Side-chain requirements of a minibinder against a DUF1990 family protein

The starting design was a helical minibinder of 85 residues, which lay with its third and fourth helices against a DUF1990 family protein from Actinomycetota. All structures and binding effects described here came from computation rather than experiment.

Target sequence: MVSPSGIGGSVDQCSVQVVNPIRSRDDEHMISWRAPSPSQMDRFVRKCSATGFNTPLGLTNGAAPARWFVDDVDAILGVGPEAFAAASDAMRSWAEMDLPWFRVHRPESIPLEPGVVVAYAIRVAGLWMPFACRIVSVTDETGPDGSRRFGFVYATIGSHAAQGEERFLVTFNPRSGEVHGSIRAVSRPARWFVWIGLPVARRAQRLFKPEALAALAASVRQRLAQDRSTRPR

Starting design: MEKIIDEAVEFFFGREEKPTDEEILEFSLKIAKKYGFDEEAAAQFHFSLVAIAELYKNKGDEVSEEEFKKNMREALRNLLKDILA

Folding the sequences together gives this model.
């Protein structure tokens, strides 16, 4: 008996996922030997732009829910208002995500604005996989004491291997003059990823945040050095 | 490390049918025990083999077997540098 088309499981316009998500026929988990091409990532972004958050929002505000991982990393990025400006500009350019094993798609075209999709590819266990987040909020505040805060929060969308929210923040302390970068992540593995993915996900999380802040710090140093080299003789 | 890579390639291609999820797990555990992987390394190796198997099922016919093996060796080499370092 040949199964008729449209048998109870029409999935052309439905949000219902296939029985085995890791083996989706729609190839939603695009695995590749090399970082995906720009056109492959463009196609991925188009698919993800129609998807919603797979996680609660507000996770990085206050106490995290039970059974979620919380990671907090902080690093000094420089000193003075020029360092704060350089760090803020570097973050607008996604410099903290420019790592050999982590590639943001078209970073020059992603404004820091709520609702914007941030797609990237990660090398995990020797292979490249794409994922997407959506920006939840952006912070650009000056406190009454002259302190400054700039940053954003994004959260996972669609079939991301994790569920969670991440807050990226640059702060300026006017008393000490110190500029700090901080990343707070609240996450857990996606349900389909739990069996084989937890140690892999935890390793990636453990490596990303300090490497991201180190990349941001390096970008700050580079921007400050370039400013000096472009000064008039 | 090349020895491990050679065994993995033979596991995937020295057979008539593509390996099942159970066979991949059993192989990954065997290699982890044989070469002394800790728990984190064993999990990463297993995950890599699962990801390679998925790629083989979805894109194995788009390139020659020789080209697939070459890419597989490079991916595993990069993985093993990370987990054995």
């Amino acid at each position: 008996m040949v199964s008729p088309s449209g048998i109870g499981g029409s999935v052309d316009q439905c949000s219902v996922q296939v029985v085995n998500p890791i083996r989706s026929r729609d190839d939603e988990h695009m695995i590749s030997w090399r970082a995906p091409s720009p056109s492959q990532m463009d196609r991925f972004v188009r698919k993800c732009s129609a998807t919603g958050f797979n996680t609660p929002l507000g996770l990085t505000n206050g106490a995290a829910p039970a059974r979620w991982f919380v990671d907090d990393v902080d690093a000094i990025l420089g000193v003075g208002p020029e360092a704060f400006a350089a760090a803020s500009d570097a973050m607008r350019s996604w410099a903290e995500m420019d790592l050999p094993w982590f590639r943001v798609h078209r970073p020059e075209s992603i404004p820091l604005e709520p609702g914007v999709v941030v797609a990237y590819a990660i090398r995990v266990a020797g292979l490249w996989m794409p994922f997407a987040c959506r920006i939840v909020s952006v912070t650009d505040e000056t406190g009454p004491d002259g302190s400054r805060r700039f940053g954003f929060v994004y959260a996972t969308i669609g079939s991301h291997a994790a569920q969670g929210e991440e807050r990226f923040l640059v702060t300026f302390n006017p008393r000490s003059g110190e500029v700090h970068g901080s990343i707070r992540a609240v996450s857990r593995p996606a349900r389909w990823f739990v069996w084989i993915g937890l140690p892999v996900a935890r390793r990636a999380q453990r490596l990303f945040k300090p490497e991201a802040l180190a990349a941001l710090a390096a970008s700050v140093r580079q921007r400050l050095a370039q400013d000096r080299s472009t000064r008039p003789r | 490390m090349e020895k491990i890579i050679d065994e993995a390639v033979e596991f995937f291609f020295g057979r008539e049918e593509k390996p099942t999820d159970e066979e991949i797990l059993e192989f990954s555990l065997k290699i982890a025990k044989k070469y002394g992987f800790d728990e984190e390394a064993a999990a990463q190796f297993h995950f890599s083999l699962v990801a390679i198997a998925e790629l083989y099922k979805n894109k194995g016919d788009e390139v020659s077997e020789e080209e697939f093996k070459k890419n597989m060796r490079e991916a595993l080499r990069n993985l093993l540098k990370d987990i054995l370092a």

On the binder's third helix, Phe47 sat among the target's Val124, Ala125, Met129, Phe193 and Val200. Binder residues Ile52, Leu55, Phe68, Asn71, Met72 and Ala75 gathered around target Trp33. Salt bridges joined binder Asp21 to target Arg23, Glu40 to target Arg203 and Arg206, and Glu74 to target Arg34. Each trial mutated the working design, meaning the best binder found up to that point.

The first trial, F47K with E54D and N71L, was predicted to be severely damaging, and gave no reliable bound structure. A charge in the nonpolar site of binder Phe47 was a likely cause, although the mutations also shortened the side chain beside target Arg23 and Ile31 and removed the amide bonded to target Arg34.

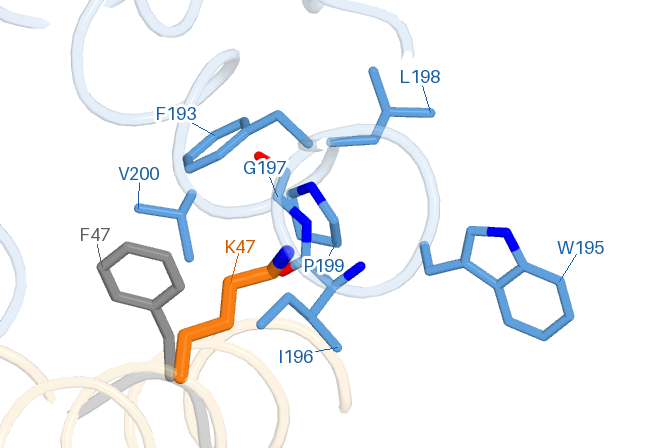
F47K near target Phe193 and Val200, with the old side chain in gray, the new one in orange and target residues in blue. Each close-up shows one of several predicted models, with close polar atoms joined by dashes; the description keeps to bonds found in a majority of the models.

E40R, F47H and A75D together were also computed to be strongly unfavorable, leaving the binder's placement uncertain. Each was suspect: arginine replaced the acid facing target Arg203 and Arg206, histidine made position 47 more polar, and aspartate brought a charge to where alanine had met target Trp33.

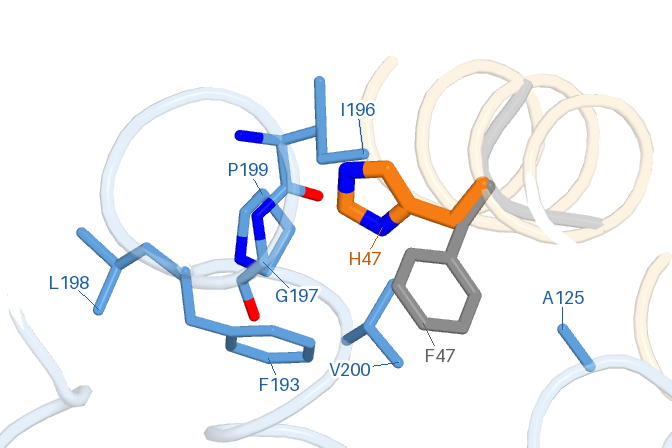
F47H with target Ala125, Phe193 and Val200.

Trial 3 combined E40A, E54A and M72V and was predicted to be highly damaging. No dependable complex emerged, perhaps because the shorter side chains gave up the salt bridges to target Arg203 and Arg206 and offered less surface to target Ile31 and Trp33.

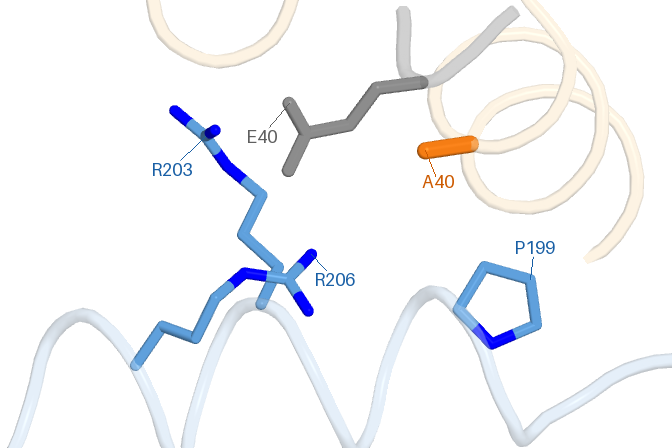
E40A with target Pro199, Arg203 and Arg206.

In trial 4, E54I and L55M were predicted to be advantageous, and both entered the working design. Binder Ile54 kept the contact with target Ile31 but not Arg23, while Met55 added target Ser32 and Leu127 to the leucine's Ile31 and Trp33. The binder shifted, and its Glu40 lost the bridge to target Arg206. Better nonpolar packing plausibly outweighed that loss, though neither mutation was tested alone.

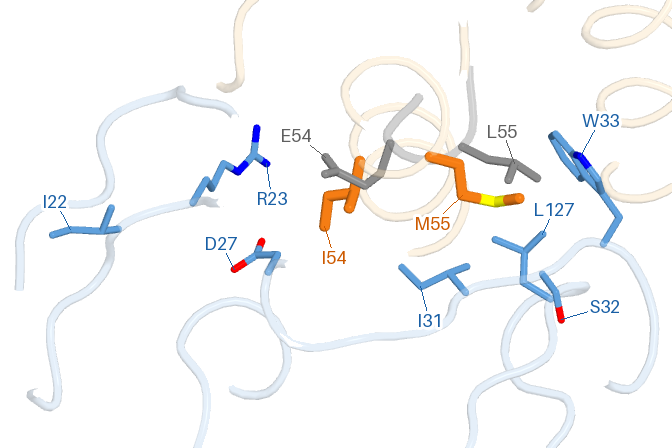
E54I and L55M with target Ile31, Ser32, Trp33 and Leu127.

Next came D21Y, N58W and K59V, which were computed to be strongly unfavorable. Binder Asp21 now had no steady partner, Asn58 grazed target Asp27, and Lys59 hydrogen-bonded to the backbone of target Ile31. Losing that bond or adding a bulky ring may have mattered, but the variant could not be placed reliably.

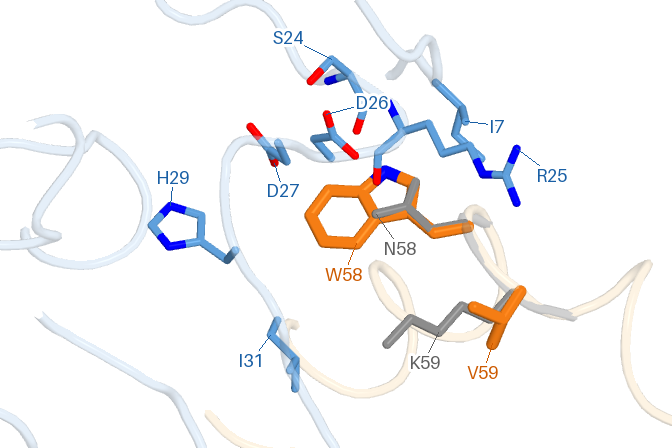
N58W and K59V with target Asp27, His29 and Ile31.

K18E, A51W and E74W, in trial 6, were predicted to be severely damaging, with no clear binding mode. Binder Lys18 had lacked a stable contact, so the likelier causes were crowding where Ala51 had met target Ile31 and loss of the salt bridge to target Arg34.

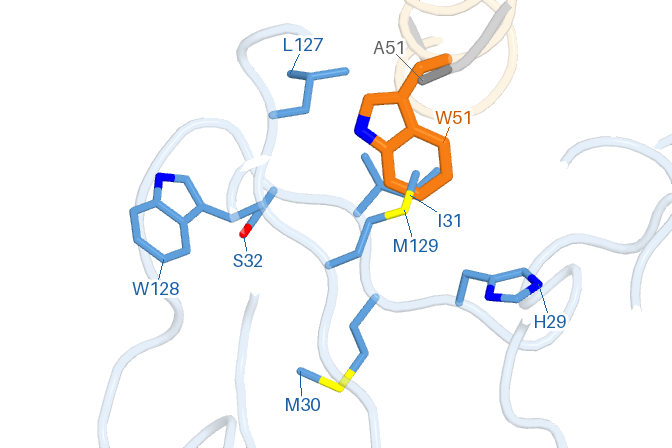
A51W with target Ile31, Leu127 and Met129.

Trial 7, comprising A51H, K57M and E74Q, was computed to be unfavorable. In a shifted pose, binder His51 reached target Met129 as well as Ile31, and Phe47 regained target Ala125. However, binder Gln74 did not hold target Arg34, and Ile54 left target Ile31, losses that may have outweighed the gains. Position 57 had no steady contact before or after.

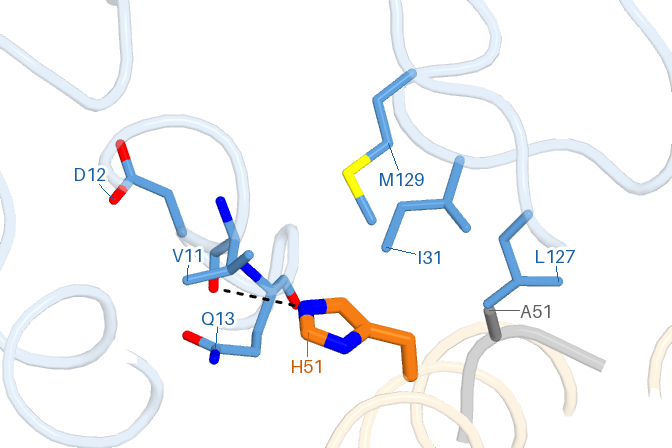
A51H with target Ile31, Leu127 and Met129.

The pair D21L and M72F was predicted to be highly damaging and yielded no trustworthy pose. Since binder Asp21 had no regular partner, suspicion fell on position 72, where a rigid ring might fit target Trp33 less well than flexible methionine had.

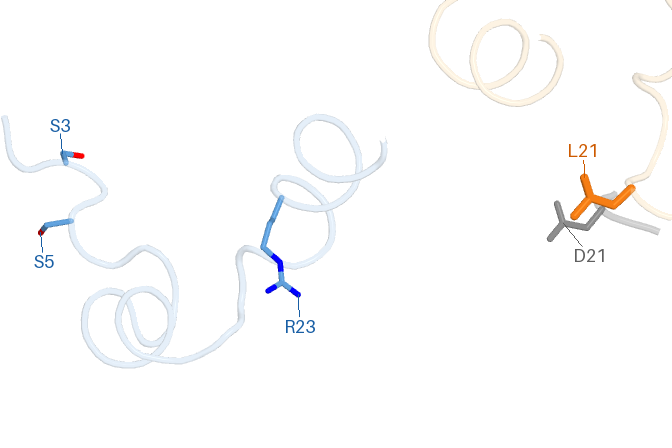
D21L with target Ser3, Ser5 and Arg23.

Trial 9 introduced F47I and N78T, which were computed to be strongly unfavorable. Binder Phe47 had lain against target Val124, Met129, Phe193, Gly197 and Val200, whereas Asn78 had made no lasting contact. The variant's position was unresolved, but the result suggested that a smaller, branched side chain could not replace the flat ring, however hydrophobic it was.

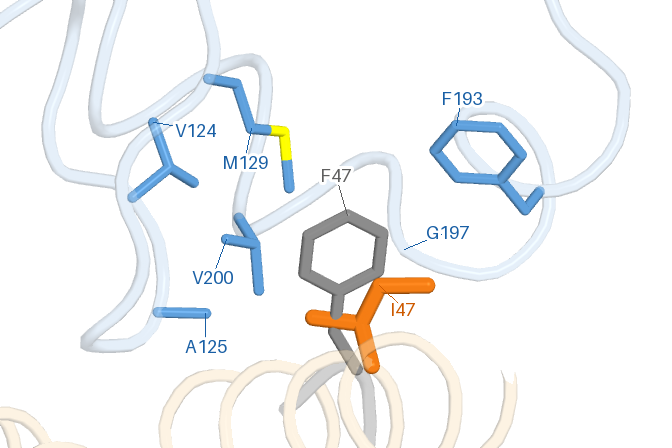
F47I with target Val124, Met129, Phe193, Gly197 and Val200.

A43L, N71A and D82L were likewise predicted to be severely damaging, and the complex was poorly defined. Leucine may have crowded target Pro199, which binder Ala43 had touched, while alanine at position 71 offered less to target Trp33. Binder Asp82 had only brushed target Arg123.

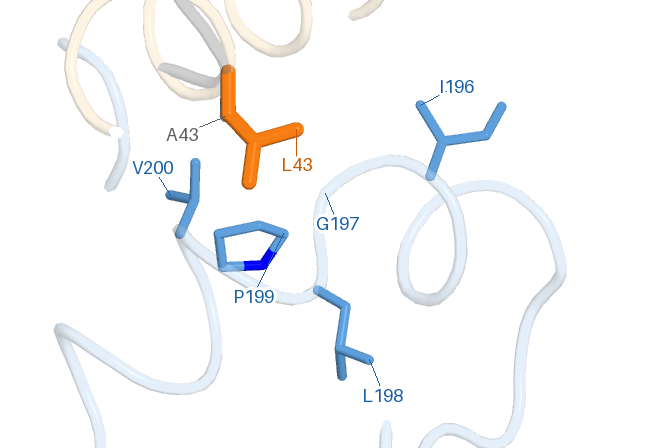
A43L with target Ile196, Pro199 and Val200.

In trial 11, Q44E and I54V were computed to be unfavorable. Binder position 44 exchanged packing against target Val200 for a salt bridge to Arg203, Val54 still met target Ile31, and Phe47 picked up target Ala125. The new interactions apparently did not compensate for the lost packing, the smaller side chain at position 54, or both.

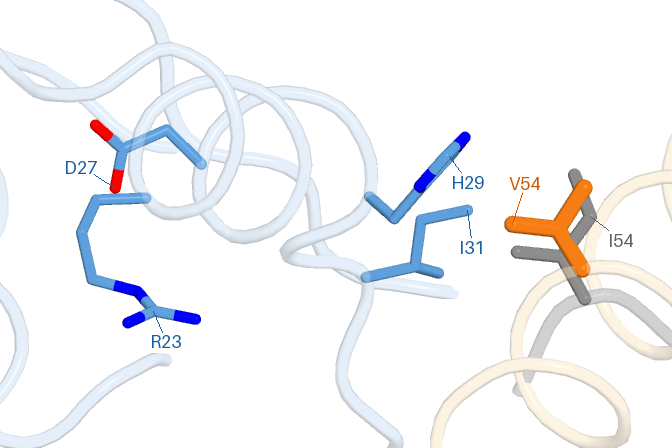
I54V with target Arg23, Asp27, His29 and Ile31.

The combination of Q44F, N58E and N71W was predicted to be highly damaging. Large rings replaced the amides beside target Val200 and Trp33, and an acid was introduced near target Asp27. Without a credible pose, crowding could not be distinguished from charge repulsion.

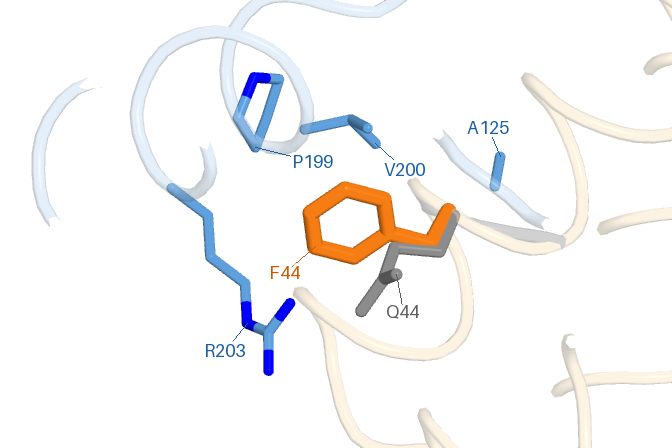
Q44F with target Ala125, Pro199, Val200 and Arg203.

Trial 13 paired K57L with M72L and was computed to be strongly unfavorable, with no settled placement. Binder Lys57 had lacked a steady partner, so altered packing between position 72 and target Trp33 was a possible cause, although the contacts did not explain so large an effect.

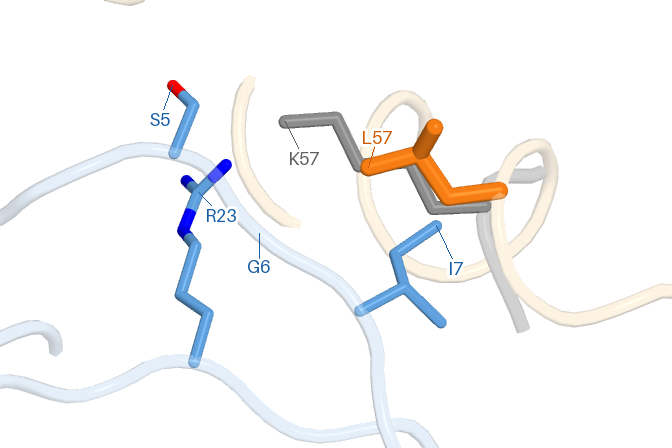
K57L with target Ser5, Ile7 and Arg23.

D21E and A51M, in trial 14, were computed to be favorable and were carried forward. Where alanine had reached only target Ile31, binder Met51 also reached Leu127 and Met129, and binder Phe47 traded target Met129 for Ala125. Binder Glu21 came into light contact with target Trp192 and Ile196. A flexible nonpolar chain probably suited position 51 better than the rings tried earlier, though its contribution was not isolated.

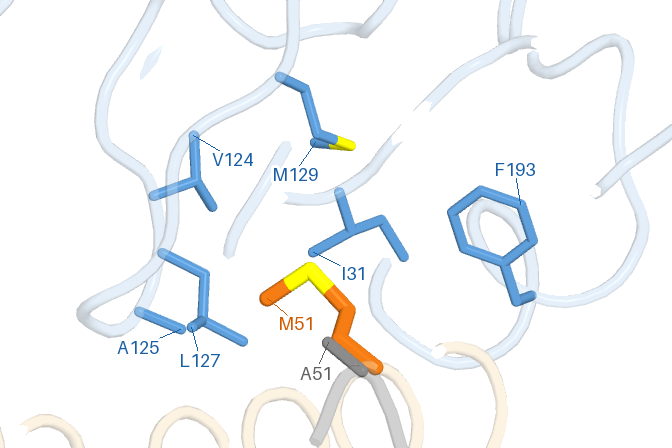
A51M with target Ile31, Leu127 and Met129.

Trial 15 brought together Q44E, A53G and K57D, which were predicted to be advantageous and joined the working design. Unlike in trial 11, binder Glu44 kept the glutamine's contact with target Val200. Positions 53 and 57 had no steady contacts before or after, and binder Lys59 lost its bond to the backbone of target Ile31. The contacts thus left the gain unexplained, although added negative charge may have suited a site bordered by arginines.

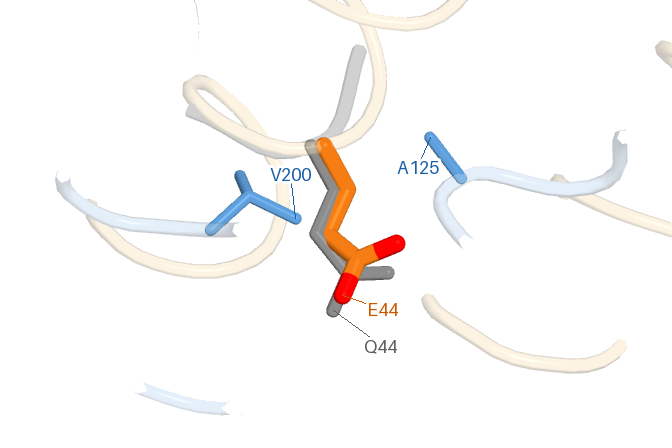
Q44E with target Ala125 and Val200.

I54W with A75W was predicted to be severely damaging, and no convincing complex formed. Binder Ile54 had by then nestled against target Ile31, Trp192 and Phe193, and Ala75 against target Trp33. One or both sites probably lacked room for tryptophan.

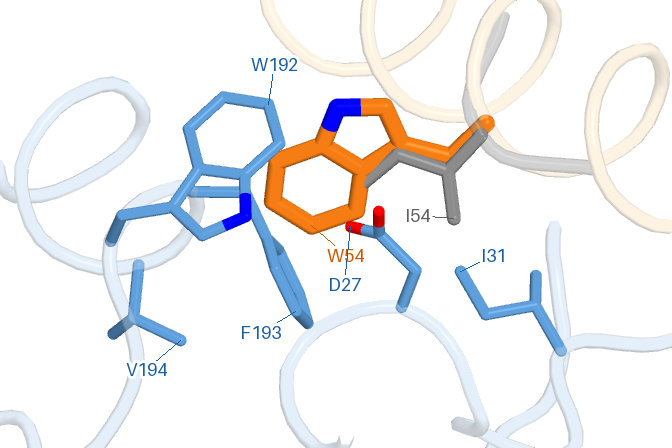
I54W with target Ile31, Trp192 and Phe193.

In trial 17, E44L and M72L were computed to be unfavorable. Binder Leu44 retained target Val200 and added Ala125, which binder Met51 lost, while Leu72 still met target Trp33. Leucine could therefore be accommodated at position 72, and the cost may have come from its different shape or from the missing charge at position 44.

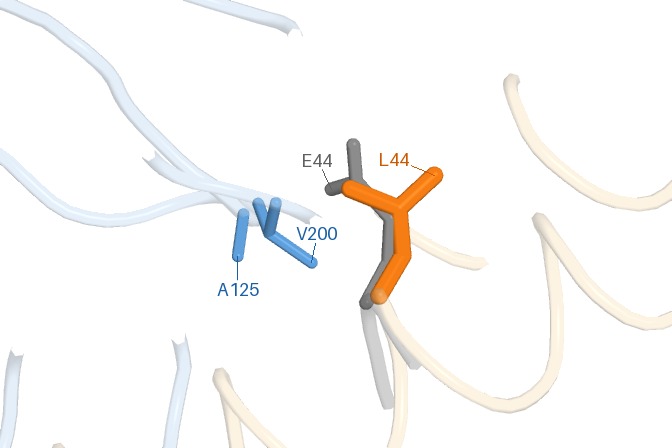
E44L with target Ala125 and Val200.

Trial 18, A43V with E44D, was predicted to be damaging. Binder Val43 rested on target Pro199, whereas alanine had skimmed Val200, and binder Asp44 gave up target Val200 for a salt bridge to Arg203. Binder Phe47 and Ser48 lost their packing against target Ala125, and Ile54 lost target Trp192. As in trial 11, a salt bridge seemed a poor exchange for packing.

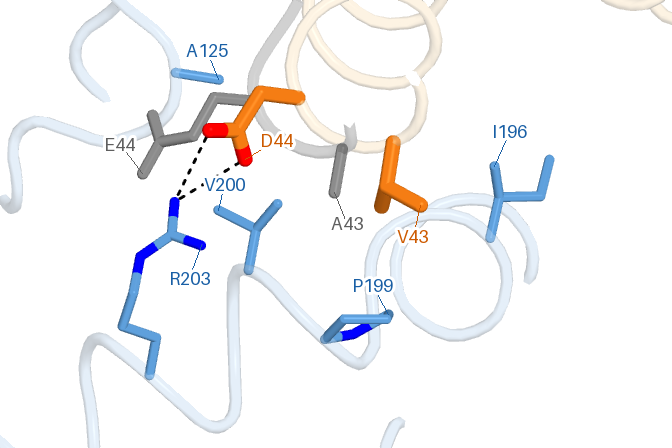
A43V and E44D with target Pro199, Val200 and Arg203.

The best design overall was that of trial 15, carrying D21E, Q44E, A51M, A53G, E54I, L55M and K57D. It was computed to be far more favorable than the start, and its interface was modelled with confidence.

Final design: MEKIIDEAVEFFFGREEKPTEEEILEFSLKIAKKYGFDEEAAAEFHFSLVMIGIMYDNKGDEVSEEEFKKNMREALRNLLKDILA

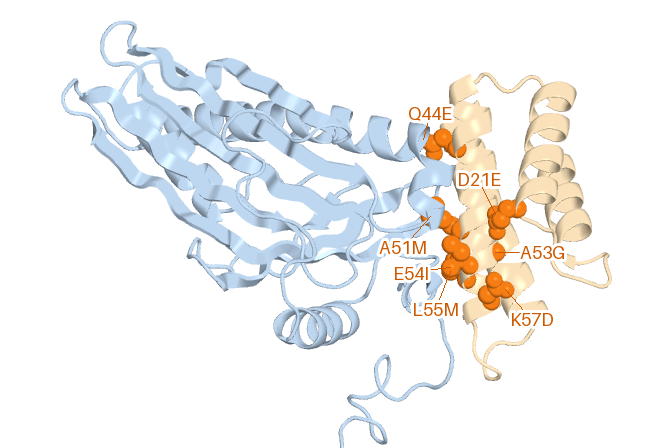
The final complex, with the target in pale blue, the binder in pale orange and side chains that differ from the start as orange spheres.

The predictions favored a nonpolar core on the binder's third helix: phenylalanine at position 47 against target Val124, Phe193 and Val200, flexible methionines at 51 and 55 across target Ile31 and Leu127, and isoleucine at 54 reaching target Trp192. Around target Trp33, they favored keeping binder Asn71, Met72 and the small Ala75, beside the untested Ile52 and Phe68. Acids suited the rim, with binder Glu40, Glu74 and Asp82 paired with target Arg203, Arg34 and Arg123, respectively, and binder Glu21 and Glu44 lying against target Trp192 and Val200. Although mutations were only ever tested in groups, the predictions argued against replacing binder Phe47 or Met72, putting large rings at closely packed positions, removing the acids that faced arginines, or sacrificing packing for a new salt bridge.